Designing a minibinder for a Cystobacterineae PEGA domain-containing protein

The target, from a PEGA domain-containing protein of Cystobacterineae: MPADVPTRFQVVAIPRARVWINGTYAGVSPTRAIKVQSGSVTVRLEHAALGMYETTSSATAGETTELTVRW

The starting design, a minibinder of 77 residues: QNRPRRIIIRIIFTLPPPGAPPPAVATVTVTANVTRNDDEGEVIINFYVIMDGPGDKRMYREAERKIKELRREIEQQ

The predicted pose of the binder on its target:
């Protein structure tokens, strides 16, 4: 088995929203699955009509986490 | 025993519509399913979170707690 599976995180917002992952702008959702440190991941979504949403999720080492938010 | 080559955790939050009146009692419901593709060595664990309430920090902590509990139960399989 691979010993070095990267930890990745991806965000999908429905409807589409601007996304920050750990304070870094990641574009309009859906984001790419980006490499993150395992542990706490802060996600901020921003939509001109729907407002702002912020949550803290977790990324587990060696796994890909896809966070989907339906407003 | 072979471990899966790829584990994908999907967390799907369904939030109340903007402007919906708050319920008398806020609730968080979490369900899960597991999809396995043995040919590709892939496991997807899907957590469906329905938030009926103001979406405050308390509700998100409750969702996280329920997700962790379900994840542990799945992994004991």
């Amino acid at each position: 088995m691979p010993a070095d599976v990267p930890t990745r995180f991806q965000v999908v917002a429905i409807p589409r929203a601007r996304v920050w992952i750990n304070g870094t702008y990641a574009g309009v959702s859906p984001t790419r699955a980006i490499k993150v440190q395992s542990g706490s991941v802060t996600v901020r979504l921003e939509h001109a009509a729907l407002g702002m949403y912020e949550t803290t999720s977790s990324a587990t080492a060696g796994e890909t986490t896809e966070l989907t938010v339906r407003w | 025993q072979n471990r899966p080559r790829r584990i994908i955790i999907r967390i799907i939050f369904t939030l109340p519509p903007p402007g919906a009146p708050p319920p008398a009692v806020a609730t968080v419901t979490v369900t899960a399913n597991v999809t396995r593709n043995d040919d590709e060595g892939e496991v997807i664990i899907n957590f469906y979170v329905i938030m009926d309430g103001p979406g405050d920090k308390r509700m998100y902590r409750e969702a996280e707690r329920k997700i962790k509990e379900l994840r542990r139960e799945i992994e004991q399989q």

The site is mostly β-strand. The binder's first strand pairs with the target's T64–R70 strand through backbone hydrogen bonds, while the binder's helix reaches target residues Y53, T55, S58 and E63. Every structure and binding effect here comes from a computer prediction, with nothing measured in the lab. Each mutant is built from, and compared with, the best design so far, called the incumbent.

1. R71→K changes a helix residue that forms a salt bridge with the target's E63. The mutant comes out behind in the prediction, with no reliable bound arrangement. Lysine keeps the positive charge, so arginine's longer reach or its broad, hydrogen-bonding tip may be what matters.

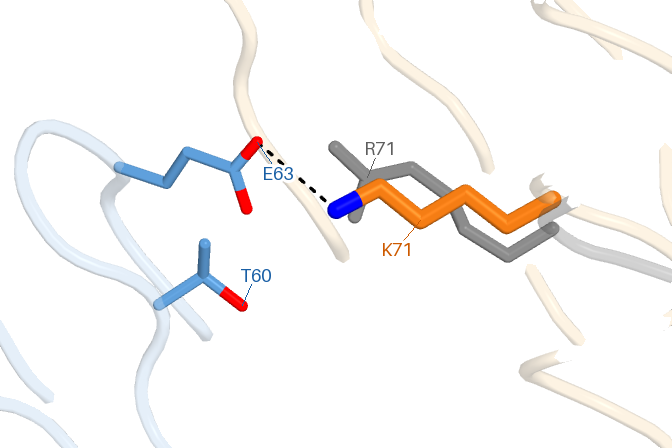
R71→K near target residues T60 and E63, with the old side chain gray, the new one orange and the target's residues blue. Each close-up shows one of several predicted models, with close polar atoms joined by dashes; the discussion ignores those that don't recur across predictions.

2. F13→I alters a first-strand residue that rests against the target's L67 and shares backbone hydrogen bonds with its T68 and R70. Predicted binding is greatly improved, and this mutant becomes the incumbent. Isoleucine keeps all those contacts, while the binder's Y60 leaves target Y53 for T56 and S57, hydrogen-bonding to the latter. A smaller, β-branched side chain may suit the strand and let the two proteins settle together better.

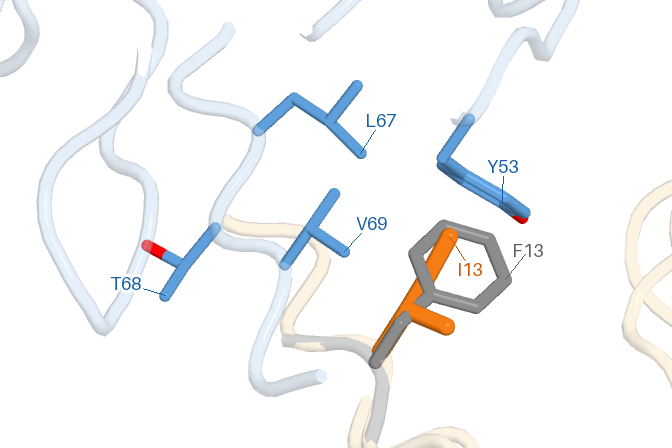
F13→I among the target's Y53, L67, T68 and V69.

3. R10→N replaces a first-strand arginine that lies against the target's E66 and forms a salt bridge with it. The mutant is expected to be a weaker binder. Asparagine only grazes E66, and the binder's Y60 slips from target T56 and S57 toward T55. The likely cost is the salt bridge, which a short, neutral amide cannot supply.

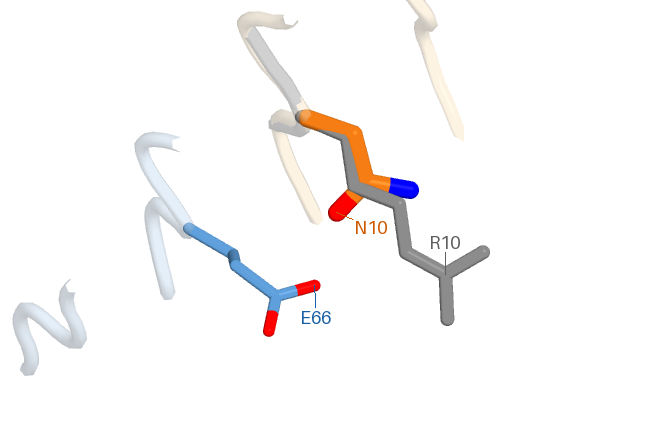
R10→N beside the target's E66.

4. T14→D puts an acid on the first strand, where threonine makes only glancing contact with the target's R70. Predicted binding is essentially unchanged, so the incumbent stays. Aspartate does meet R70 in a salt bridge, but the attraction may only repay the cost of drawing both charges away from water.

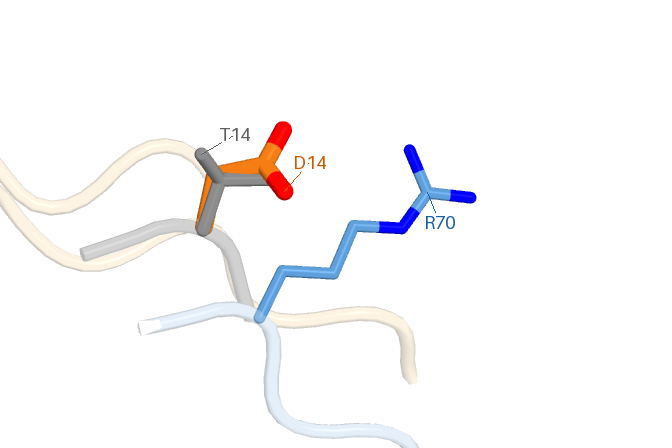
T14→D beside the target's R70.

5. R10→F exchanges the binder's salt-bridge partner for target E66 for an aromatic residue. This mutant falls far behind in the prediction and cannot be placed on the target with confidence. As with asparagine, the charge is gone, and a bulky nonpolar ring beside a carboxylate probably adds a further penalty.

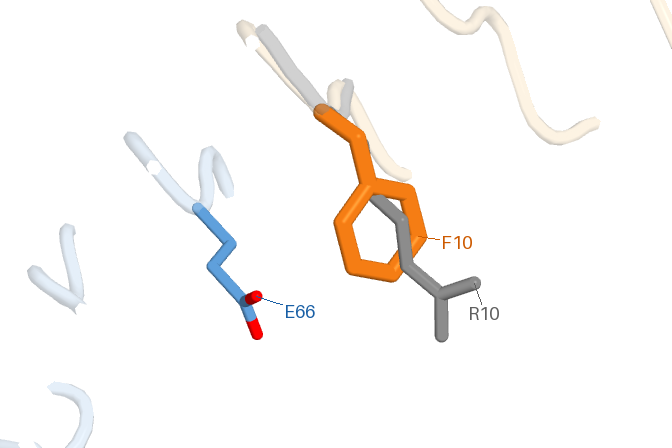
R10→F with target residue E66.

6. Y60→K changes the helix tyrosine that touches the target's T56 and S57 and hydrogen-bonds to S57. The prediction puts it about level with the incumbent, and it is not kept. Lysine lies along target Y53 and T55 and hydrogen-bonds to the backbone of E54, apparently trading one set of contacts for another of similar worth.

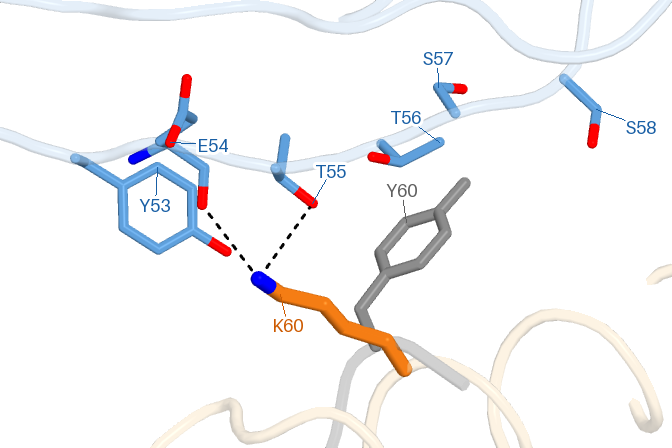
Y60→K along the target's Y53–S58 stretch.

7. I11→Y sits in the middle of the paired strand, where isoleucine contacts the target's L67 and makes backbone hydrogen bonds with its E66 and T68. Predicted binding is sharply reduced, and no dependable complex emerges. Tyrosine may be too large to fit here while the two backbones stay paired.

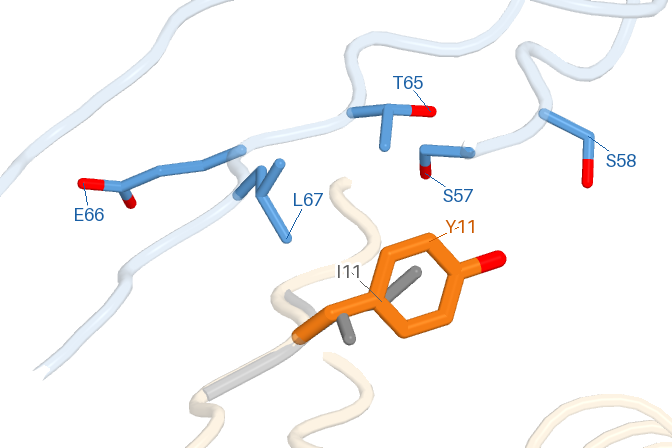
I11→Y among the target's S57, S58, T65, E66 and L67.

8. I12→V trims a carbon from a strand residue that leans on the target's T68. The mutant is expected to bind about as well as the incumbent, which stays in place. Valine still touches T68 and also meets target R70, suggesting that either β-branched side chain can cover this surface.

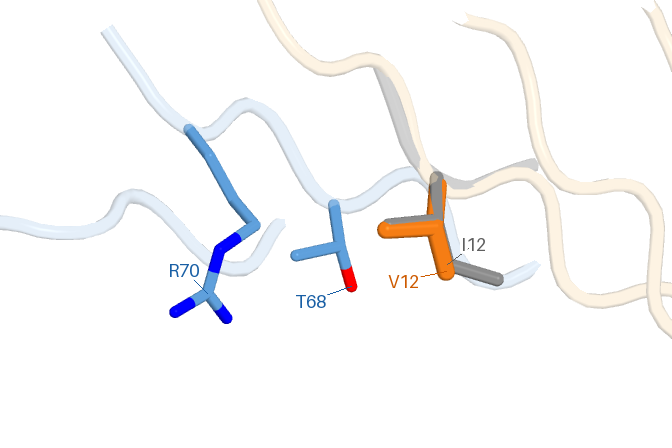
I12→V next to the target's T68 and R70.

9. I13→N places an amide where isoleucine contacts the target's L67 and pairs with the backbone of its T68 and R70. A much weaker binder is expected, and its position on the target is uncertain. Asparagine is polar and forms strands less readily than isoleucine, so it probably suits neither the neighboring leucine nor the backbone pairing.

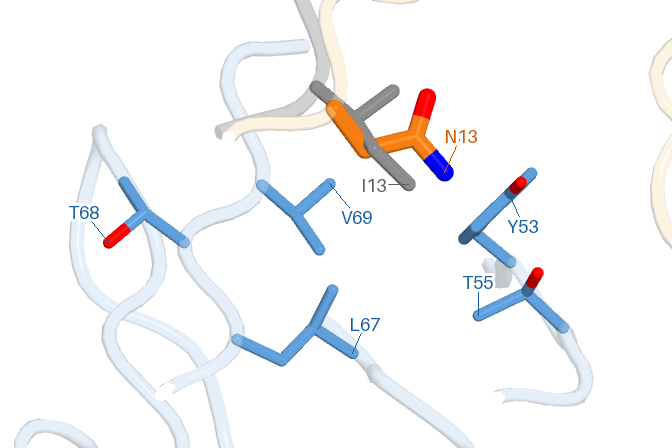
I13→N among the target's Y53, T55, L67, T68 and V69.

10. I11→S puts a small polar residue at the mid-strand position that touches target L67. It comes out far behind in the prediction, without a trustworthy binding mode. Together with the tyrosine result, this suggests that the position needs a nonpolar side chain of moderate size.

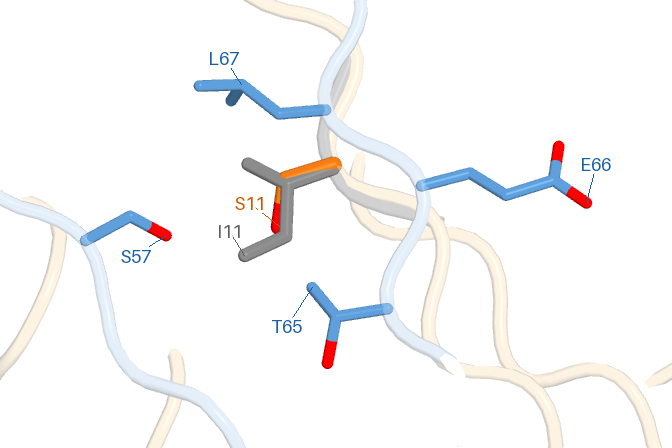
I11→S near the target's S57, T65, E66 and L67.

11. R71→Y replaces the helix arginine that pairs with the target's E63. Predicted binding drops steeply, leaving no reliable complex to inspect. Tyrosine cannot form the salt bridge, and since lysine also falls short, both the charge and the shape of arginine seem to count.

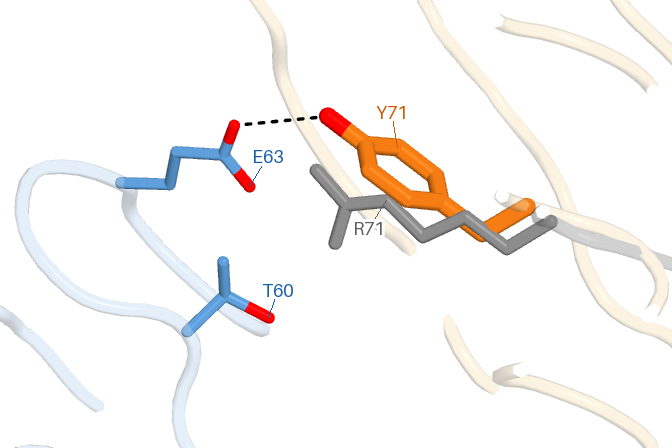
R71→Y near the target's T60 and E63.

12. I12→A reduces the strand side chain resting on target T68 to a methyl group. The mutant trails the incumbent in the prediction. Alanine hardly reaches T68 and favors strands less than isoleucine or valine, either of which could explain why valine is tolerated and alanine is not.

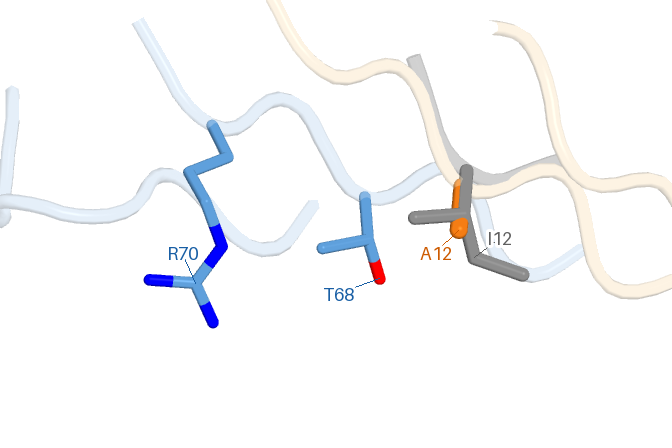
I12→A next to the target's T68 and R70.

13. Y60→S removes the ring from the helix residue that contacts the target's T56 and S57. Predicted binding is improved, making this the new incumbent, with F13→I retained. Serine hydrogen-bonds to target T55, and the binder's E64 now sits against target S57. A short side chain may let the helix approach this hydroxyl-rich strand more closely than tyrosine or lysine allows.

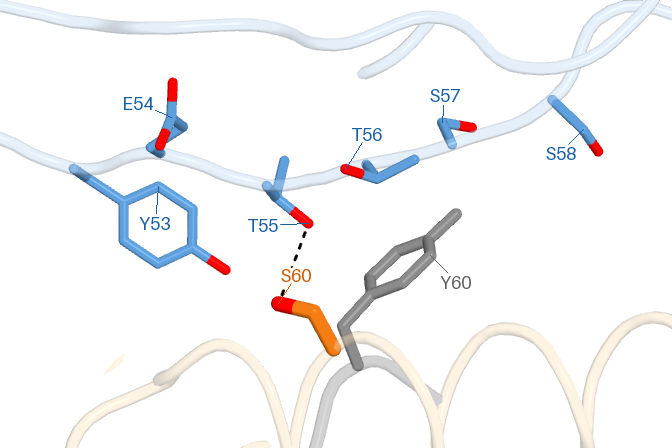
Y60→S along the target's Y53–S58 stretch.

14. N33→T lies on the binder's second strand, where asparagine has no lasting contact with the target. The prediction is about even, and the substitution is left out. Threonine makes no steady contact either, which probably explains the indifference.

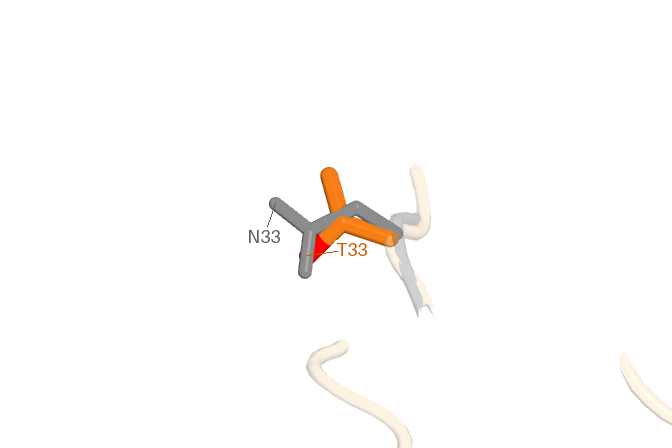
N33→T, with no target residue near enough to draw.

15. L15→I reshapes a first-strand residue that nestles against the target's Y53, V69 and W71 and shares a backbone hydrogen bond with its R70. Predicted binding holds about steady, so leucine stays. Isoleucine makes the same contacts, suggesting that this hydrophobic patch accepts either shape.

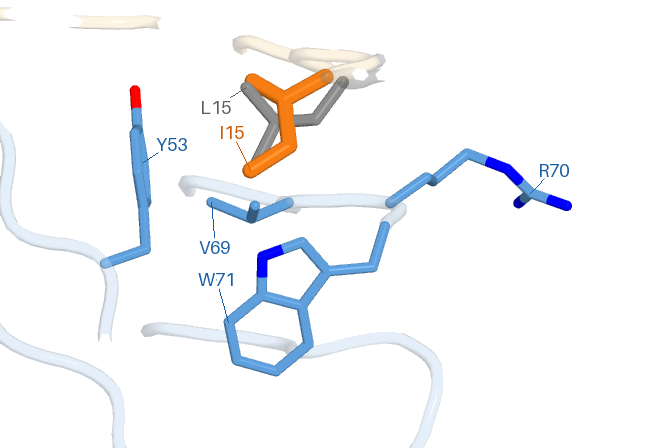
L15→I among the target's Y53, V69, R70 and W71.

16. V25→A shortens a binder loop residue that does not consistently touch the target. The mutant comes out neither ahead nor behind in the prediction and is set aside. Alanine also stays clear of the interface, so there is presumably little to gain or lose.

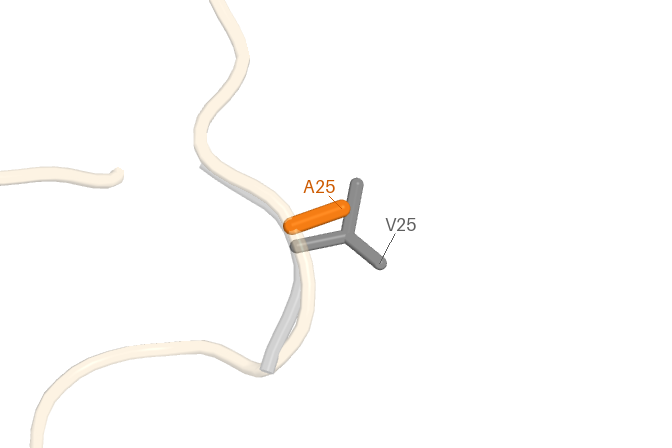
V25→A, with no target residue within drawing range.

17. I9→T introduces a hydroxyl on the first strand, where isoleucine touches the target's T65 and makes backbone hydrogen bonds with its T64 and E66. Expected binding is about the same, and the incumbent remains. Threonine keeps the backbone pairing and gains a hydrogen bond to target E63, but gives up the packing against T65. The two effects may cancel.

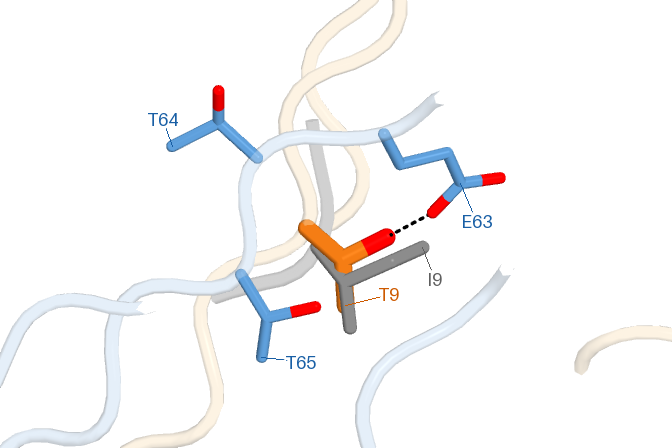
I9→T beside the target's E63, T64 and T65.

18. I9→N replaces that same isoleucine, which rests on target T65, with an amide-bearing residue. The mutant comes out ahead in the prediction and becomes the incumbent. Asparagine hydrogen-bonds to target E63 while keeping both the T65 contact and the backbone pairing, and the binder's I11 now touches T65 too. Adding the polar bond without losing the packing is probably what separates it from threonine.

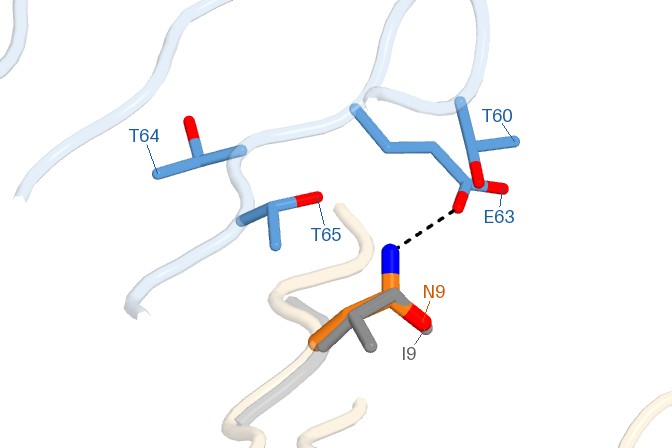
I9→N beside the target's T60, E63, T64 and T65.

The best design overall carries F13→I, Y60→S and I9→N. It comes out far ahead of the start in the prediction, with a confidently modelled interface.

Its sequence: QNRPRRIINRIIITLPPPGAPPPAVATVTVTANVTRNDDEGEVIINFYVIMDGPGDKRMSREAERKIKELRREIEQQ

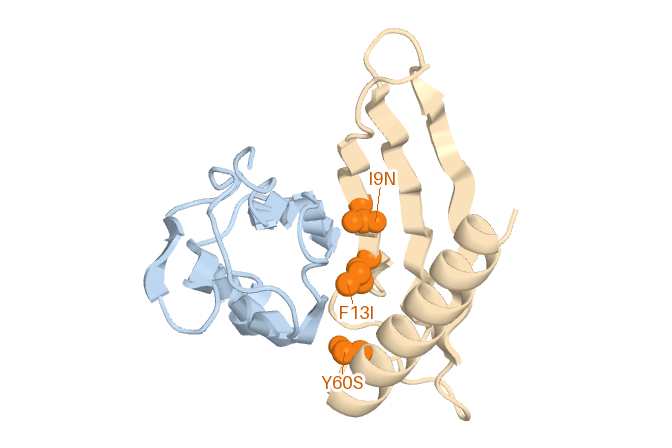
The whole final complex, with the target pale blue, the binder pale orange and the side chains that differ from the start as orange spheres.

Against this target, the predictions favor a binder strand that pairs with the T64–R70 backbone and matches its side chains to the surface along the way. Binder positions 11 and 13, both against target L67, do best with isoleucine among the residues tried, and the aromatic and polar alternatives fare much worse. Position 12 takes isoleucine or valine to cover target T68, but not alanine. Position 15 takes leucine or isoleucine against the target's Y53, V69 and W71.

Around that nonpolar center, the predictions favor specific polar partners: arginine at binder position 10 for target E66, arginine at 71 and asparagine at 9 for target E63, and a small serine at 60 for target T55. They argue against replacing either arginine, even with lysine at 71. They also offer little reward for an extra salt bridge to target R70, for swapping one contact for another, or for the substitutions tried away from the interface.